Target, UPF0235 protein Ppha_2415 from Pelodictyon phaeoclathratiforme: MIELREKNGSAVFVVKAQPRSSKSRVCGLYNGGLKVNLKAAPVDDAANRECCELFSKLFRIPPSRVHILSGQSSRTKTVMVEGISSKAAALVLEPFG

Starting antibody Fv: VH: QVQLVQSGGGLVQPGGSLRVSCAASGFPISLFDMDWVRQAPGKGFEWVGRSSPGIDSYTTEYAASVRGRFTISRHTSEDLLYLELNTVKTEDTAVYFCARTLTTPTSDLDIYLFTQIWGQGTMVTVSS VL: DIQMTQSPSSVSASVGDRVIITCRASQGISDNLAWYQQKPGRAPRLLIYDTDLLKSGVPSRFSGRGSGTEFTLTINSLQPEDFATYYCQQTKSSSWTFGGGTKVEIK

Predicted structure:
């Protein structure tokens, strides 16, 4: 199952990004976090923006409410979905784990 | 346990009306797109319509074949989804499935939905 | 609407066989295709979404390939529980359309 934390009412989880992929998508569970494929390179704003857009669409929230708390230059990123409790996030992410 | 349990259905005369209900357990339907899909006897599937989650104001969309005749609604505090079939025709005879759908962010970051959890199906027969 | 054409309409196979089912879209749908399994009197079961992503709990003998307009579902080493009807579904447009189905029967 995905490992979720909560910070001020917002779910937090780990994402393992695979950069330079042919398409952008959420792939499934990986070591307690989520594996995602990103088209962009791993070290610029485009990759982080793409990651936020994936989760904004999955959680049906604006991209501005998806934050990368750490790992902006890393394949392993800590992502927060603002205003979505860890319980609610677990329900949305359940199909992937 | 996450599941969808349907009720209602049965026999209805052409031109009549019928309601099919879908009860969710284990999740709040307000967080998900909820769909209706039908399967005529011995046939494949036809999408009927969709109700959006609460963040998208529960808007509805319908297949052309049923638009203006069918209505999707929710009782969100009870986690119930309804399909009201009005002015029914014999070609509406089918097993009706409710479904929880998941938004998948795909290659162009477009929102595309797939049916991950299905109800057990409810037979609606339209016959004189 | 985007029309989905499945072939074959049925296939007779033995346990252990490799079965390939083809789905063609009337226009490009990128990778927006799902595969479902349905047994008689039952609701369908999602196998694969987004062309090649296995749903959690689906055996690895199922695989999907394709892009654009041509897609395949492969069942490697058919098992007794795999005798069912299989459907593809395009998810490119919000108005979903499904293939006509492929019935996999015991030989």
């Amino acid at each position: 199952m995905i490992e979720l934390r909560e910070k001020n009412g917002s779910a937090v989880f780990v994402v393992k990004a695979q950069p330079r992929s042919s398409k952008s998508r959420v792939c499934g569970l990986y070591n307690g976090g989520l594996k995602v494929n990103l088209k962009a390179a791993p070290v610029d704003d485009a990759a982080n923006r793409e990651c936020c857009e994936l989760f904004s669409k999955l959680f049906r929230i604006p991209p501005s409410r998806v934050h990368i708390l750490s790992g902006q230059s890393s394949r392993t990123k800590t992502v927060m979905v603002e205003g979505i409790s860890s319980k609610a996030a677990a329900l949305v992410l359940e199909p992937f784990g | 346990q996450v599941q969808l349990v349907q009720s209602g259905g049965g026999l209805v005369q052409p031109g009549g009306s019928l309601r099919v209900s879908c009860a969710a357990s284990g999740f709040p339907i307000s967080l998900f797109d909820m769909d209706w899909v039908r399967q005529a006897p011995g046939k494949g599937f036809e999408w009927v319509g969709r109700s959006s989650p609460g963040i998208d104001s529960y808007t509805t969309e319908y297949a052309a074949s049923v638009r203006g005749r069918f209505t999707i609604s929710r009782h969100t505090s009870e986690d119930l989804l309804y399909l009201e079939l009005n002015t029914v025709k014999t070609e509406d005879t089918a097993v009706y499935f409710c479904a929880r759908t998941l938004t998948t962010p795909t290659s162009d970051l477009d929102i595309y939905l797939f049916t991950q959890i299905w109800g057990q199906g409810t037979m609606v027969t339209v016959s004189s | 609407d985007i029309q989905m054409t499945q072939s074959p309409s049925s296939v007779s196979a033995s346990v252990g066989d490799r079965v390939i089912i083809t789905c063609r879209a009337s226009q490009g749908i990128s990778d927006n295709l799902a595969w479902y399994q349905q047994k008689p009197g039952r609701a369908p079961r999602l196998l694969i979404y987004d062309t090649d992503l296995l749903k959690s709990g689906v055996p690895s003998r199922f695989s999907g390939r394709g892009s654009g307009t041509e897609f395949t579902l492969t069942i490697n080493s058919l098992q007794p529980e795999d005798f069912a009807t299989y459907y593809c579904q395009q998810t490119k447009s919000s108005s979903w359309t499904f293939g006509g189905g492929t019935k996999v029967e015991i030989k």

The site has a hydrophobic side, with target Leu91, Val92, Pro95 and Phe96 in a C-terminal helix, and a basic side, with target Lys23, Arg25, Lys57 and Arg60. At the start, CDR-H1 and CDR-H3 lie against that helix, light-chain aspartates pair with target Lys23 and Arg25, and heavy-chain aspartates pair with target Arg60.

Antibody residues are labelled heavy or light and numbered sequentially along each chain. All structures and binding outcomes here are computational predictions, and none has been measured.

## Mutant 1

Light p.Asp50Glu lengthens a CDR-L2 side chain that forms a salt bridge with target Arg25. Predicted affinity is about the same, and the starting sequence remains the working design. The glutamate only grazes the arginine, so keeping the charge does not guarantee keeping the salt bridge.

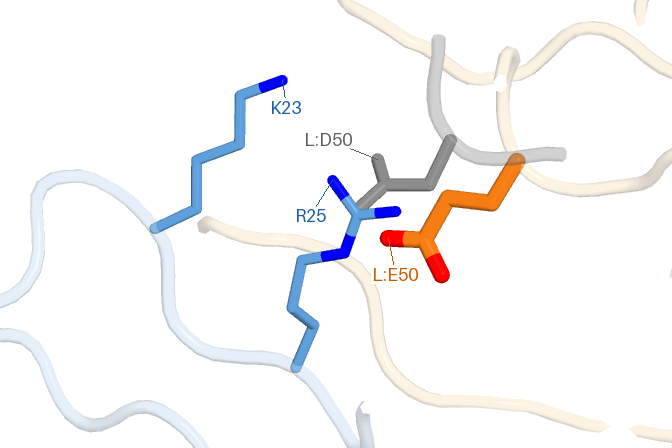
Light p.Asp50Glu near target Lys23 and Arg25, with the old side chain gray, the new one orange and target residues blue. Dashes in these pictures mark polar contacts in a single prediction; the text goes by what most predictions agree on, which may be fewer bonds.

## Mutant 2

Heavy p.Leu31Met, p.Ser107Ala and p.Gln116Asp come together. Heavy Leu31 skims target Ala88 and Leu91, heavy Ser107 touches target Lys23, and heavy Gln116 rests on target Pro95.

Predicted affinity increases, and all three changes are kept. The methionine settles against target Leu91 as heavy Phe27 leaves it. The alanine has no stable partner, and the aspartate sits near the like-charged target Glu94. Hydrophobic packing may help, but the contacts do not clearly explain the gain.

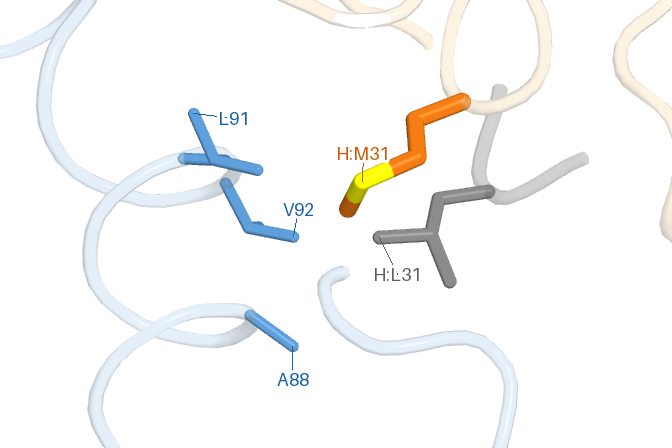
Heavy p.Leu31Met with target Ala88, Leu91 and Val92.

## Mutant 3

The changes are heavy p.Pro53Trp, p.Asp110Tyr and p.Asp116Ile. Heavy Pro53 brushes target Arg60, heavy Asp110 has no lasting contact, and heavy Asp116 neighbours target Glu94.

Computed binding goes down, so the set is dropped. The tryptophan lies against target Arg60 with a backbone hydrogen bond, the isoleucine meets target Pro95, and the tyrosine stays unengaged. These look favorable, though heavy Met31 leaves target Leu91. The added bulk may shift the fit.

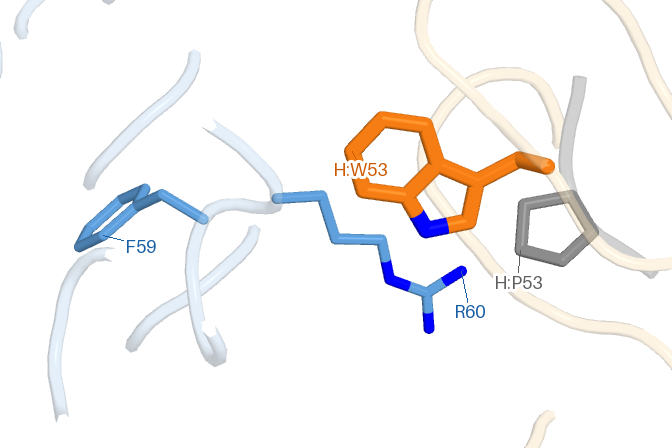
Heavy p.Pro53Trp beside target Phe59 and Arg60.

## Mutant 4

Heavy p.Pro53Asn alone replaces the same CDR-H2 proline at the edge of target Arg60. Predicted affinity rises, and the change joins the working design.

The asparagine itself hardly reaches the arginine. Elsewhere, heavy Val2 meets target Glu94, heavy Met31 reaches target Val92, and heavy Thr103 gains a backbone hydrogen bond to target Arg60. The benefit seems indirect, perhaps because removing proline lets the loops settle differently.

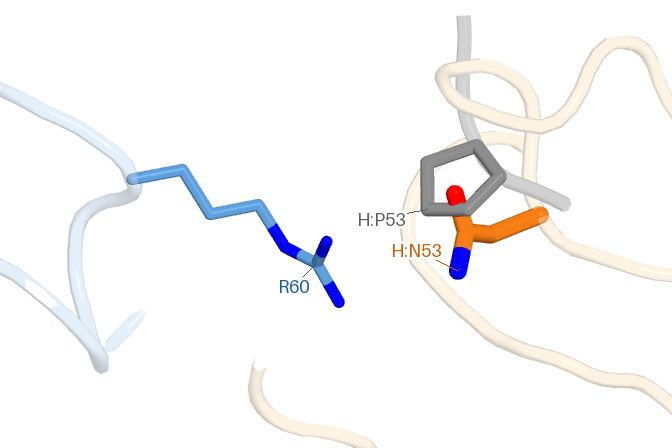
Heavy p.Pro53Asn beside target Arg60.

## Mutant 5

Heavy p.Leu102Val and p.Leu109Gly shrink two CDR-H3 residues. The first leucine covers target Pro95 and Phe96, while the second now lacks a consistent partner.

Predicted affinity is higher, and both changes carry forward. The valine still touches target Pro95, and the glycine grazes target Lys57. Heavy Thr104 reaches target Phe96 and heavy Ala107 hydrogen-bonds to target Ser24, while heavy Thr103 loses its bonds to target Arg60. Smaller residues may let the loop reseat.

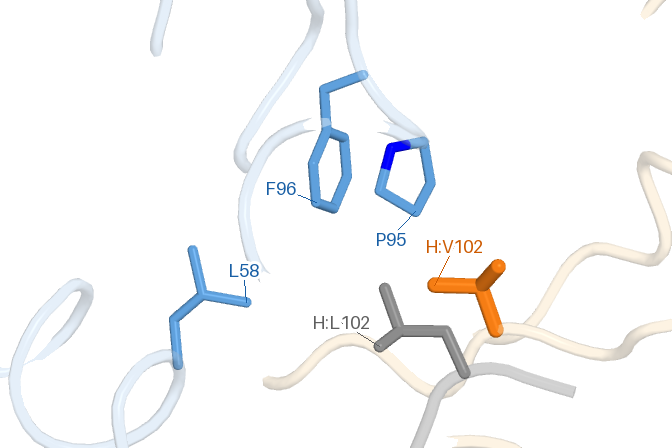
Heavy p.Leu102Val with target Leu58, Pro95 and Phe96.

## Mutant 6

This mutant combines heavy p.Asp108Ser, heavy p.Phe114Arg and light p.Asp52Glu. The aspartates pair with target Lys39 and Arg25 respectively, and the phenylalanine lies against target Pro95 and Phe96.

Predicted affinity falls, and the working design stands. Both salt bridges disappear. Heavy Arg114 still touches target Phe96 and hydrogen-bonds to the target Pro95 backbone. Lost charge pairs and a new charge on a hydrophobic patch are both plausible costs.

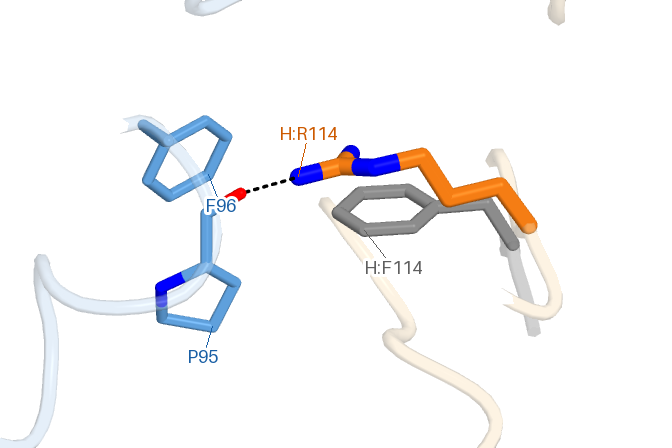
Heavy p.Phe114Arg with target Pro95 and Phe96.

## Mutant 7

Heavy p.Phe32Leu, p.Thr106Val and p.Tyr112Phe alter residues touching target Pro95, Ser24 and Arg25, respectively. Predicted affinity is lower, and none is kept.

All three lose those contacts, with the valine merely brushing target Lys57. Heavy Thr104 and Pro105 lose packing too, which suggests that these modest substitutions together loosen CDR-H3.

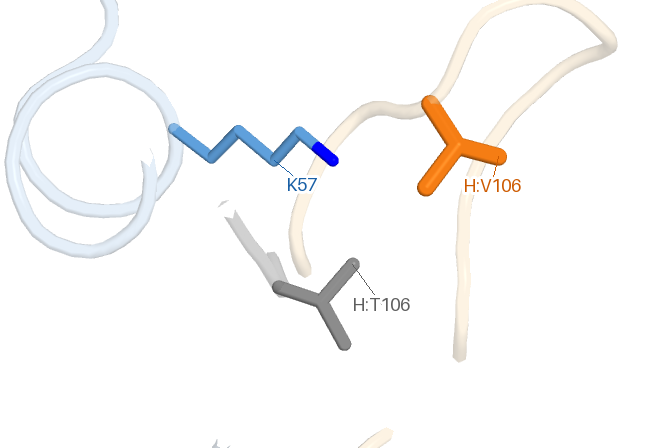
Heavy p.Thr106Val near target Lys57, with the old binder overlaid on the new pose.

## Mutant 8

Heavy p.Arg100His and light p.Asp31Glu change the salt-bridge partners of target Glu94 and Lys23, respectively. Computed binding goes down sharply, and both are discarded.

No reliable pose emerges, so new contacts cannot be read. Histidine is shorter than arginine and mostly neutral, making a lost pairing with target Glu94 a reasonable suspect, though the light-chain change may contribute.

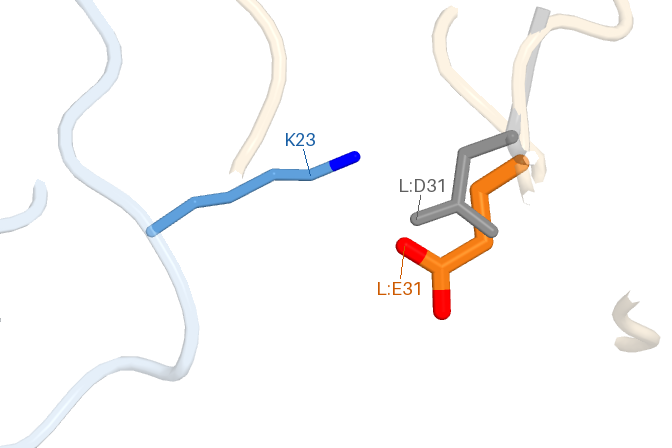
Light p.Asp31Glu near target Lys23, with the mutant overlaid on the earlier design's pose.

## Mutant 9

Heavy p.Ile55Pro replaces a CDR-H2 residue resting against target Arg60. Predicted affinity holds about level, so the isoleucine stays. Proline makes the same contact, suggesting that either nonpolar side chain can serve here.

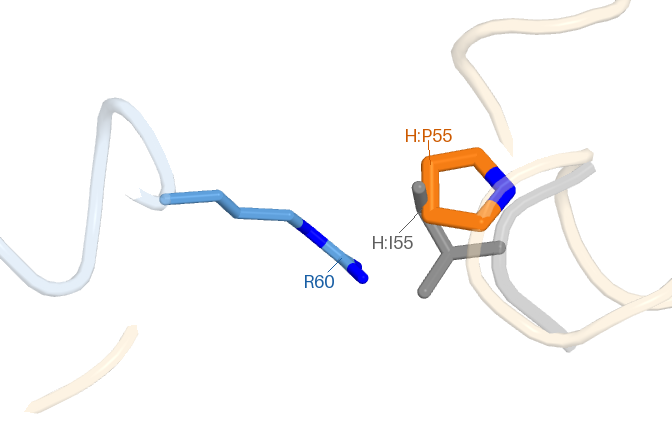
Heavy p.Ile55Pro beside target Arg60.

## Mutant 10

Heavy p.Ile55Pro returns with heavy p.Thr104Val and light p.Asp31Ser. The isoleucine touches target Arg60, the threonine touches target Phe96, and the aspartate pairs with target Lys23.

Computed binding goes up, making this the working design. The proline keeps its contact, the valine has no regular partner, and the serine hydrogen-bonds to target Lys23. Since the proline alone is neutral, the gain probably involves the other changes, but the contacts do not show how.

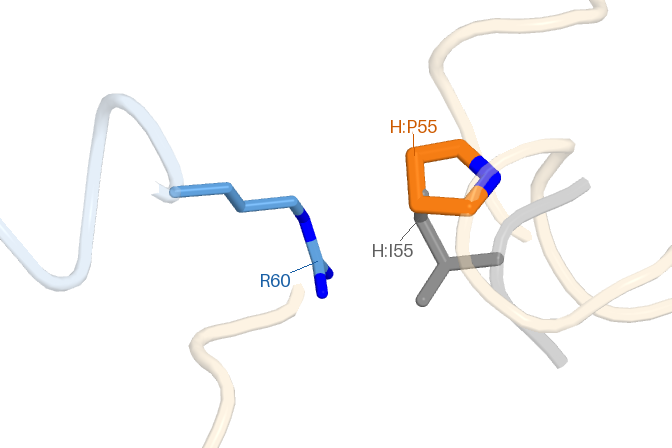
Heavy p.Ile55Pro in this combination, with target Arg60.

## Mutant 11

Heavy p.Val104Ala, light p.Thr51Ala and light p.Ser95Pro all affect residues without persistent target contacts. Predicted affinity is essentially unchanged, and none is adopted.

Heavy Ala104 reaches target Phe96, and the backbones of heavy Ala107 and target Ser24 hydrogen-bond. Both light-chain positions remain unengaged. The added contacts apparently bring little net benefit.

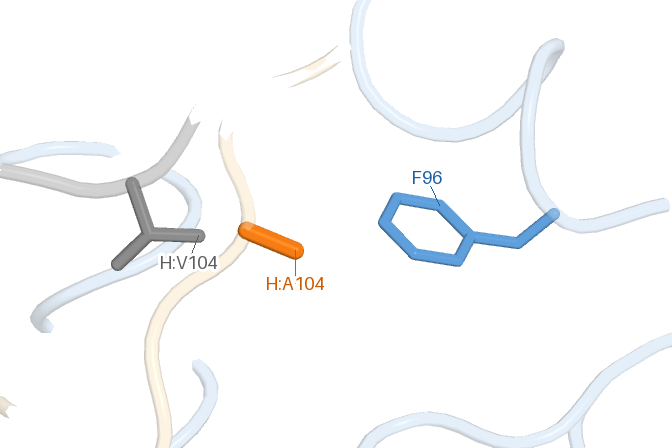
Heavy p.Val104Ala near target Phe96, with the old binder overlaid on the new pose.

## Mutant 12

Heavy p.Phe32Ile and p.Arg100Gly accompany light p.Asp50Asn. Both heavy residues touch target Pro95, and the arginine also pairs with target Glu94. The aspartate forms salt bridges with target Lys23 and Arg25.

Predicted affinity decreases steeply, and the set is dropped. The complex cannot be modelled with confidence. Removing complementary charges from both sides of the site is a likely cause, although the individual effects cannot be separated.

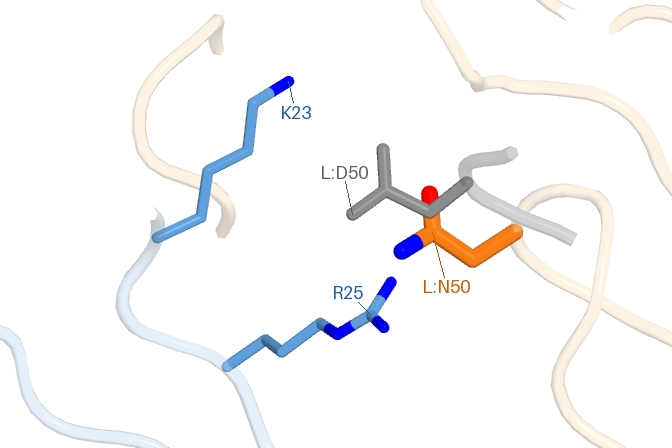
Light p.Asp50Asn with target Lys23 and Arg25.

## Mutant 13

Heavy p.Phe32Tyr and p.Leu113Phe enlarge residues lying on target Pro95 and Phe96, respectively. Computed binding barely moves, leaving the working design as it is.

The tyrosine preserves the proline contact, so its hydroxyl seems tolerated. Heavy Phe113 disengages, while heavy Thr106 gains a backbone hydrogen bond to target Lys57. Gains and losses may cancel.

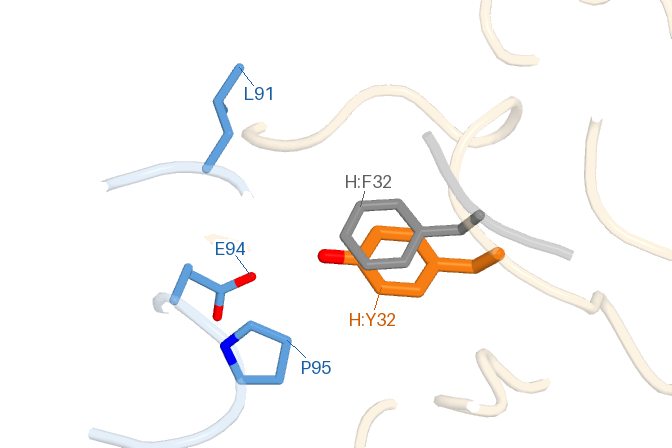
Heavy p.Phe32Tyr with target Leu91, Glu94 and Pro95.

## Mutant 14

Next are heavy p.Pro55Ile, p.Val104Asn and p.Asp116Gln. The proline touches target Arg60, the valine has no settled contact, and the aspartate lies near target Glu94.

Predicted affinity is much lower, and nothing carries forward. The isoleucine keeps the arginine contact, while the asparagine and glutamine hydrogen-bond to the backbones of target Val26 and Pro95, respectively. However, light Asp50 loses its salt bridges and heavy Phe114 leaves target Pro95. The new bonds may come at the expense of more valuable contacts.

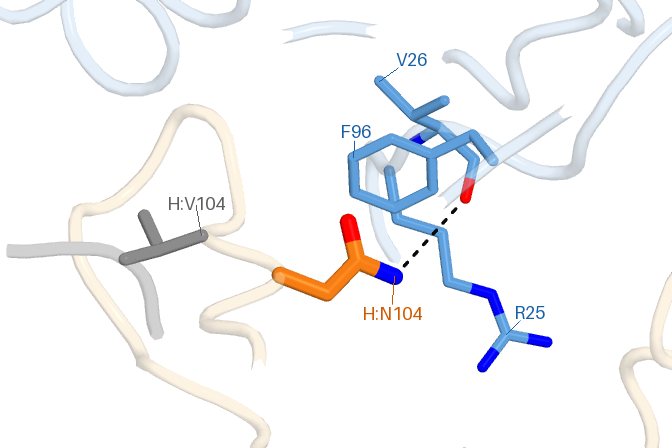
Heavy p.Val104Asn near target Arg25, Val26 and Phe96, with the old binder overlaid on the new pose.

## Mutant 15

Heavy p.Phe32Trp, p.Arg100His and p.Val102Ile change residues clustered on target Pro95, including the arginine paired with target Glu94. Predicted affinity falls a long way, and the mutant is set aside.

There is no dependable pose to inspect. Crowding is possible, but this outcome also matches mutants 8 and 12, pointing to the shared loss of heavy Arg100 without isolating it.

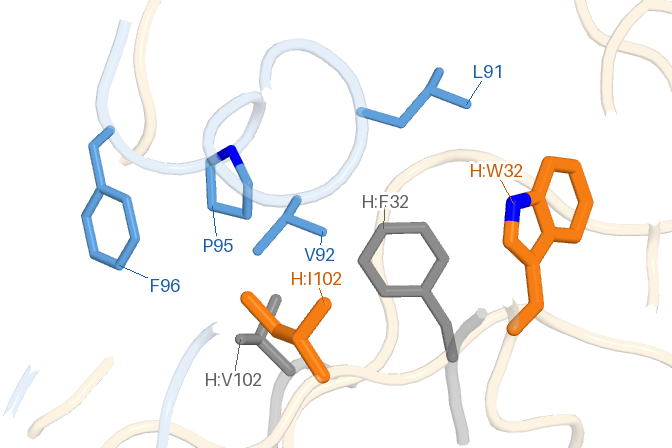
Heavy p.Val102Ile and p.Phe32Trp with target Leu91, Val92, Pro95 and Phe96.

## Mutant 16

Heavy p.Phe32Ile and p.Phe114Gly, with light p.Tyr49Gly, remove aromatic rings. Both phenylalanines touch target Pro95, and heavy Phe114 also meets target Phe96. The framework tyrosine skims target Val26, Cys27 and Phe96.

Computed binding goes down markedly, so the rings stay. None of the replacements holds a contact, and heavy Met31 loses target Leu91 and Val92. The hydrophobic patch is probably left poorly covered.

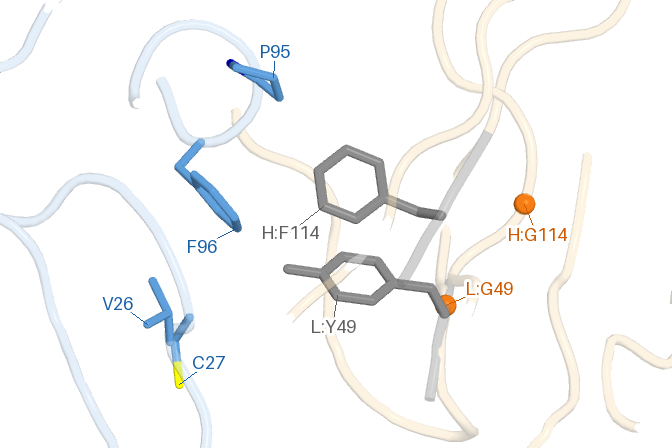
Heavy p.Phe114Gly and light p.Tyr49Gly with target Val26, Cys27, Pro95 and Phe96.

## Mutant 17

Heavy p.Met31Leu restores the starting residue where methionine spans target Leu91 and Val92. Predicted affinity stays much the same, and methionine is retained. Leucine contacts only target Leu91, suggesting that the extra reach matters little in this background.

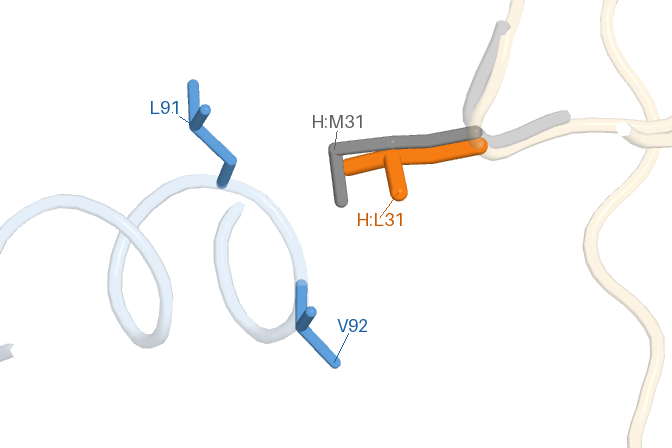
Heavy p.Met31Leu with target Leu91 and Val92.

## Mutant 18

Heavy p.Met31Phe and p.Phe32Trp join light p.Leu53Asp. The methionine covers target Leu91 and Val92, the phenylalanine target Pro95, and the leucine target Arg25 and Cys27.

Predicted affinity decreases greatly, and the set is rejected. Both new rings contact the helix and the aspartate pairs with target Arg25. Yet light Asp52 loses its salt bridge to that arginine, and light Asp50 loses its backbone hydrogen bond. The added acid may compete with its neighbours, or the larger rings may shift the binder.

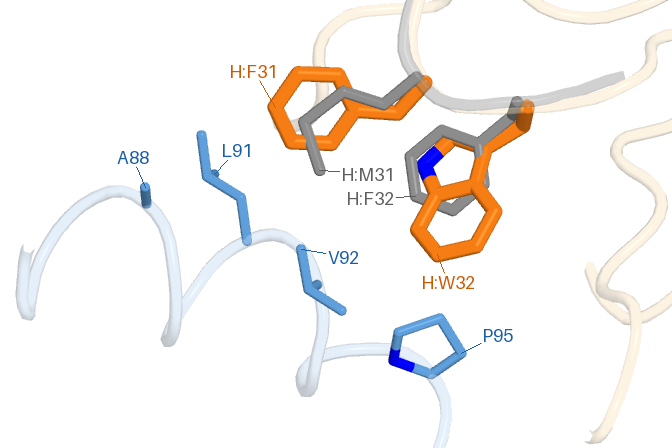
Heavy p.Met31Phe and p.Phe32Trp with target Ala88, Leu91, Val92 and Pro95.

## Final design

The best design is mutant 10: VH: QVQLVQSGGGLVQPGGSLRVSCAASGFPISMFDMDWVRQAPGKGFEWVGRSSNGPDSYTTEYAASVRGRFTISRHTSEDLLYLELNTVKTEDTAVYFCARTVTVPTADGDIYLFTDIWGQGTMVTVSS VL: DIQMTQSPSSVSASVGDRVIITCRASQGISSNLAWYQQKPGRAPRLLIYDTDLLKSGVPSRFSGRGSGTEFTLTINSLQPEDFATYYCQQTKSSSWTFGGGTKVEIK

It carries heavy p.Leu31Met, p.Pro53Asn, p.Ile55Pro, p.Leu102Val, p.Thr104Val, p.Ser107Ala, p.Leu109Gly and p.Gln116Asp, plus light p.Asp31Ser. Its predicted affinity is far higher than at the start, and its interface is modelled confidently.

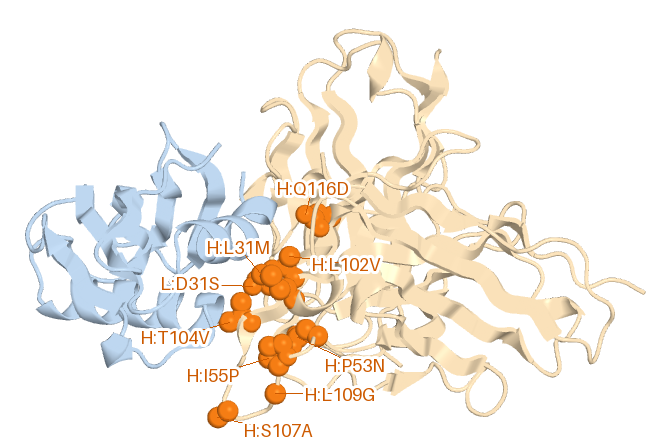
The final complex, with the target pale blue, the binder pale orange and side chains that differ from the start as orange spheres.

## What this target wants

The predictions favor hydrophobic cover on the target's C-terminal helix: methionine or leucine at heavy 31 against target Leu91, phenylalanine or tyrosine at heavy 32 and a compact heavy Val102 against target Pro95, and heavy Phe114 across target Pro95 and Phe96.

They also favor matched charges, with heavy Arg100 facing target Glu94, heavy Asp110 facing target Arg60, light Asp50 between target Lys23 and Arg25, and light Asp52 on target Arg25 beside a nonpolar light Leu53. Heavy Asn53 is the only change that raises predicted affinity when tried alone; smaller CDR-H3 residues and light Ser31 are supported only in combination.

The predictions disfavor combinations that replace heavy Arg100, strip the aromatic cover or disturb the light-chain salt bridges to target Arg25. A new hydrogen bond or charge pair is best judged together with the contacts that disappear elsewhere.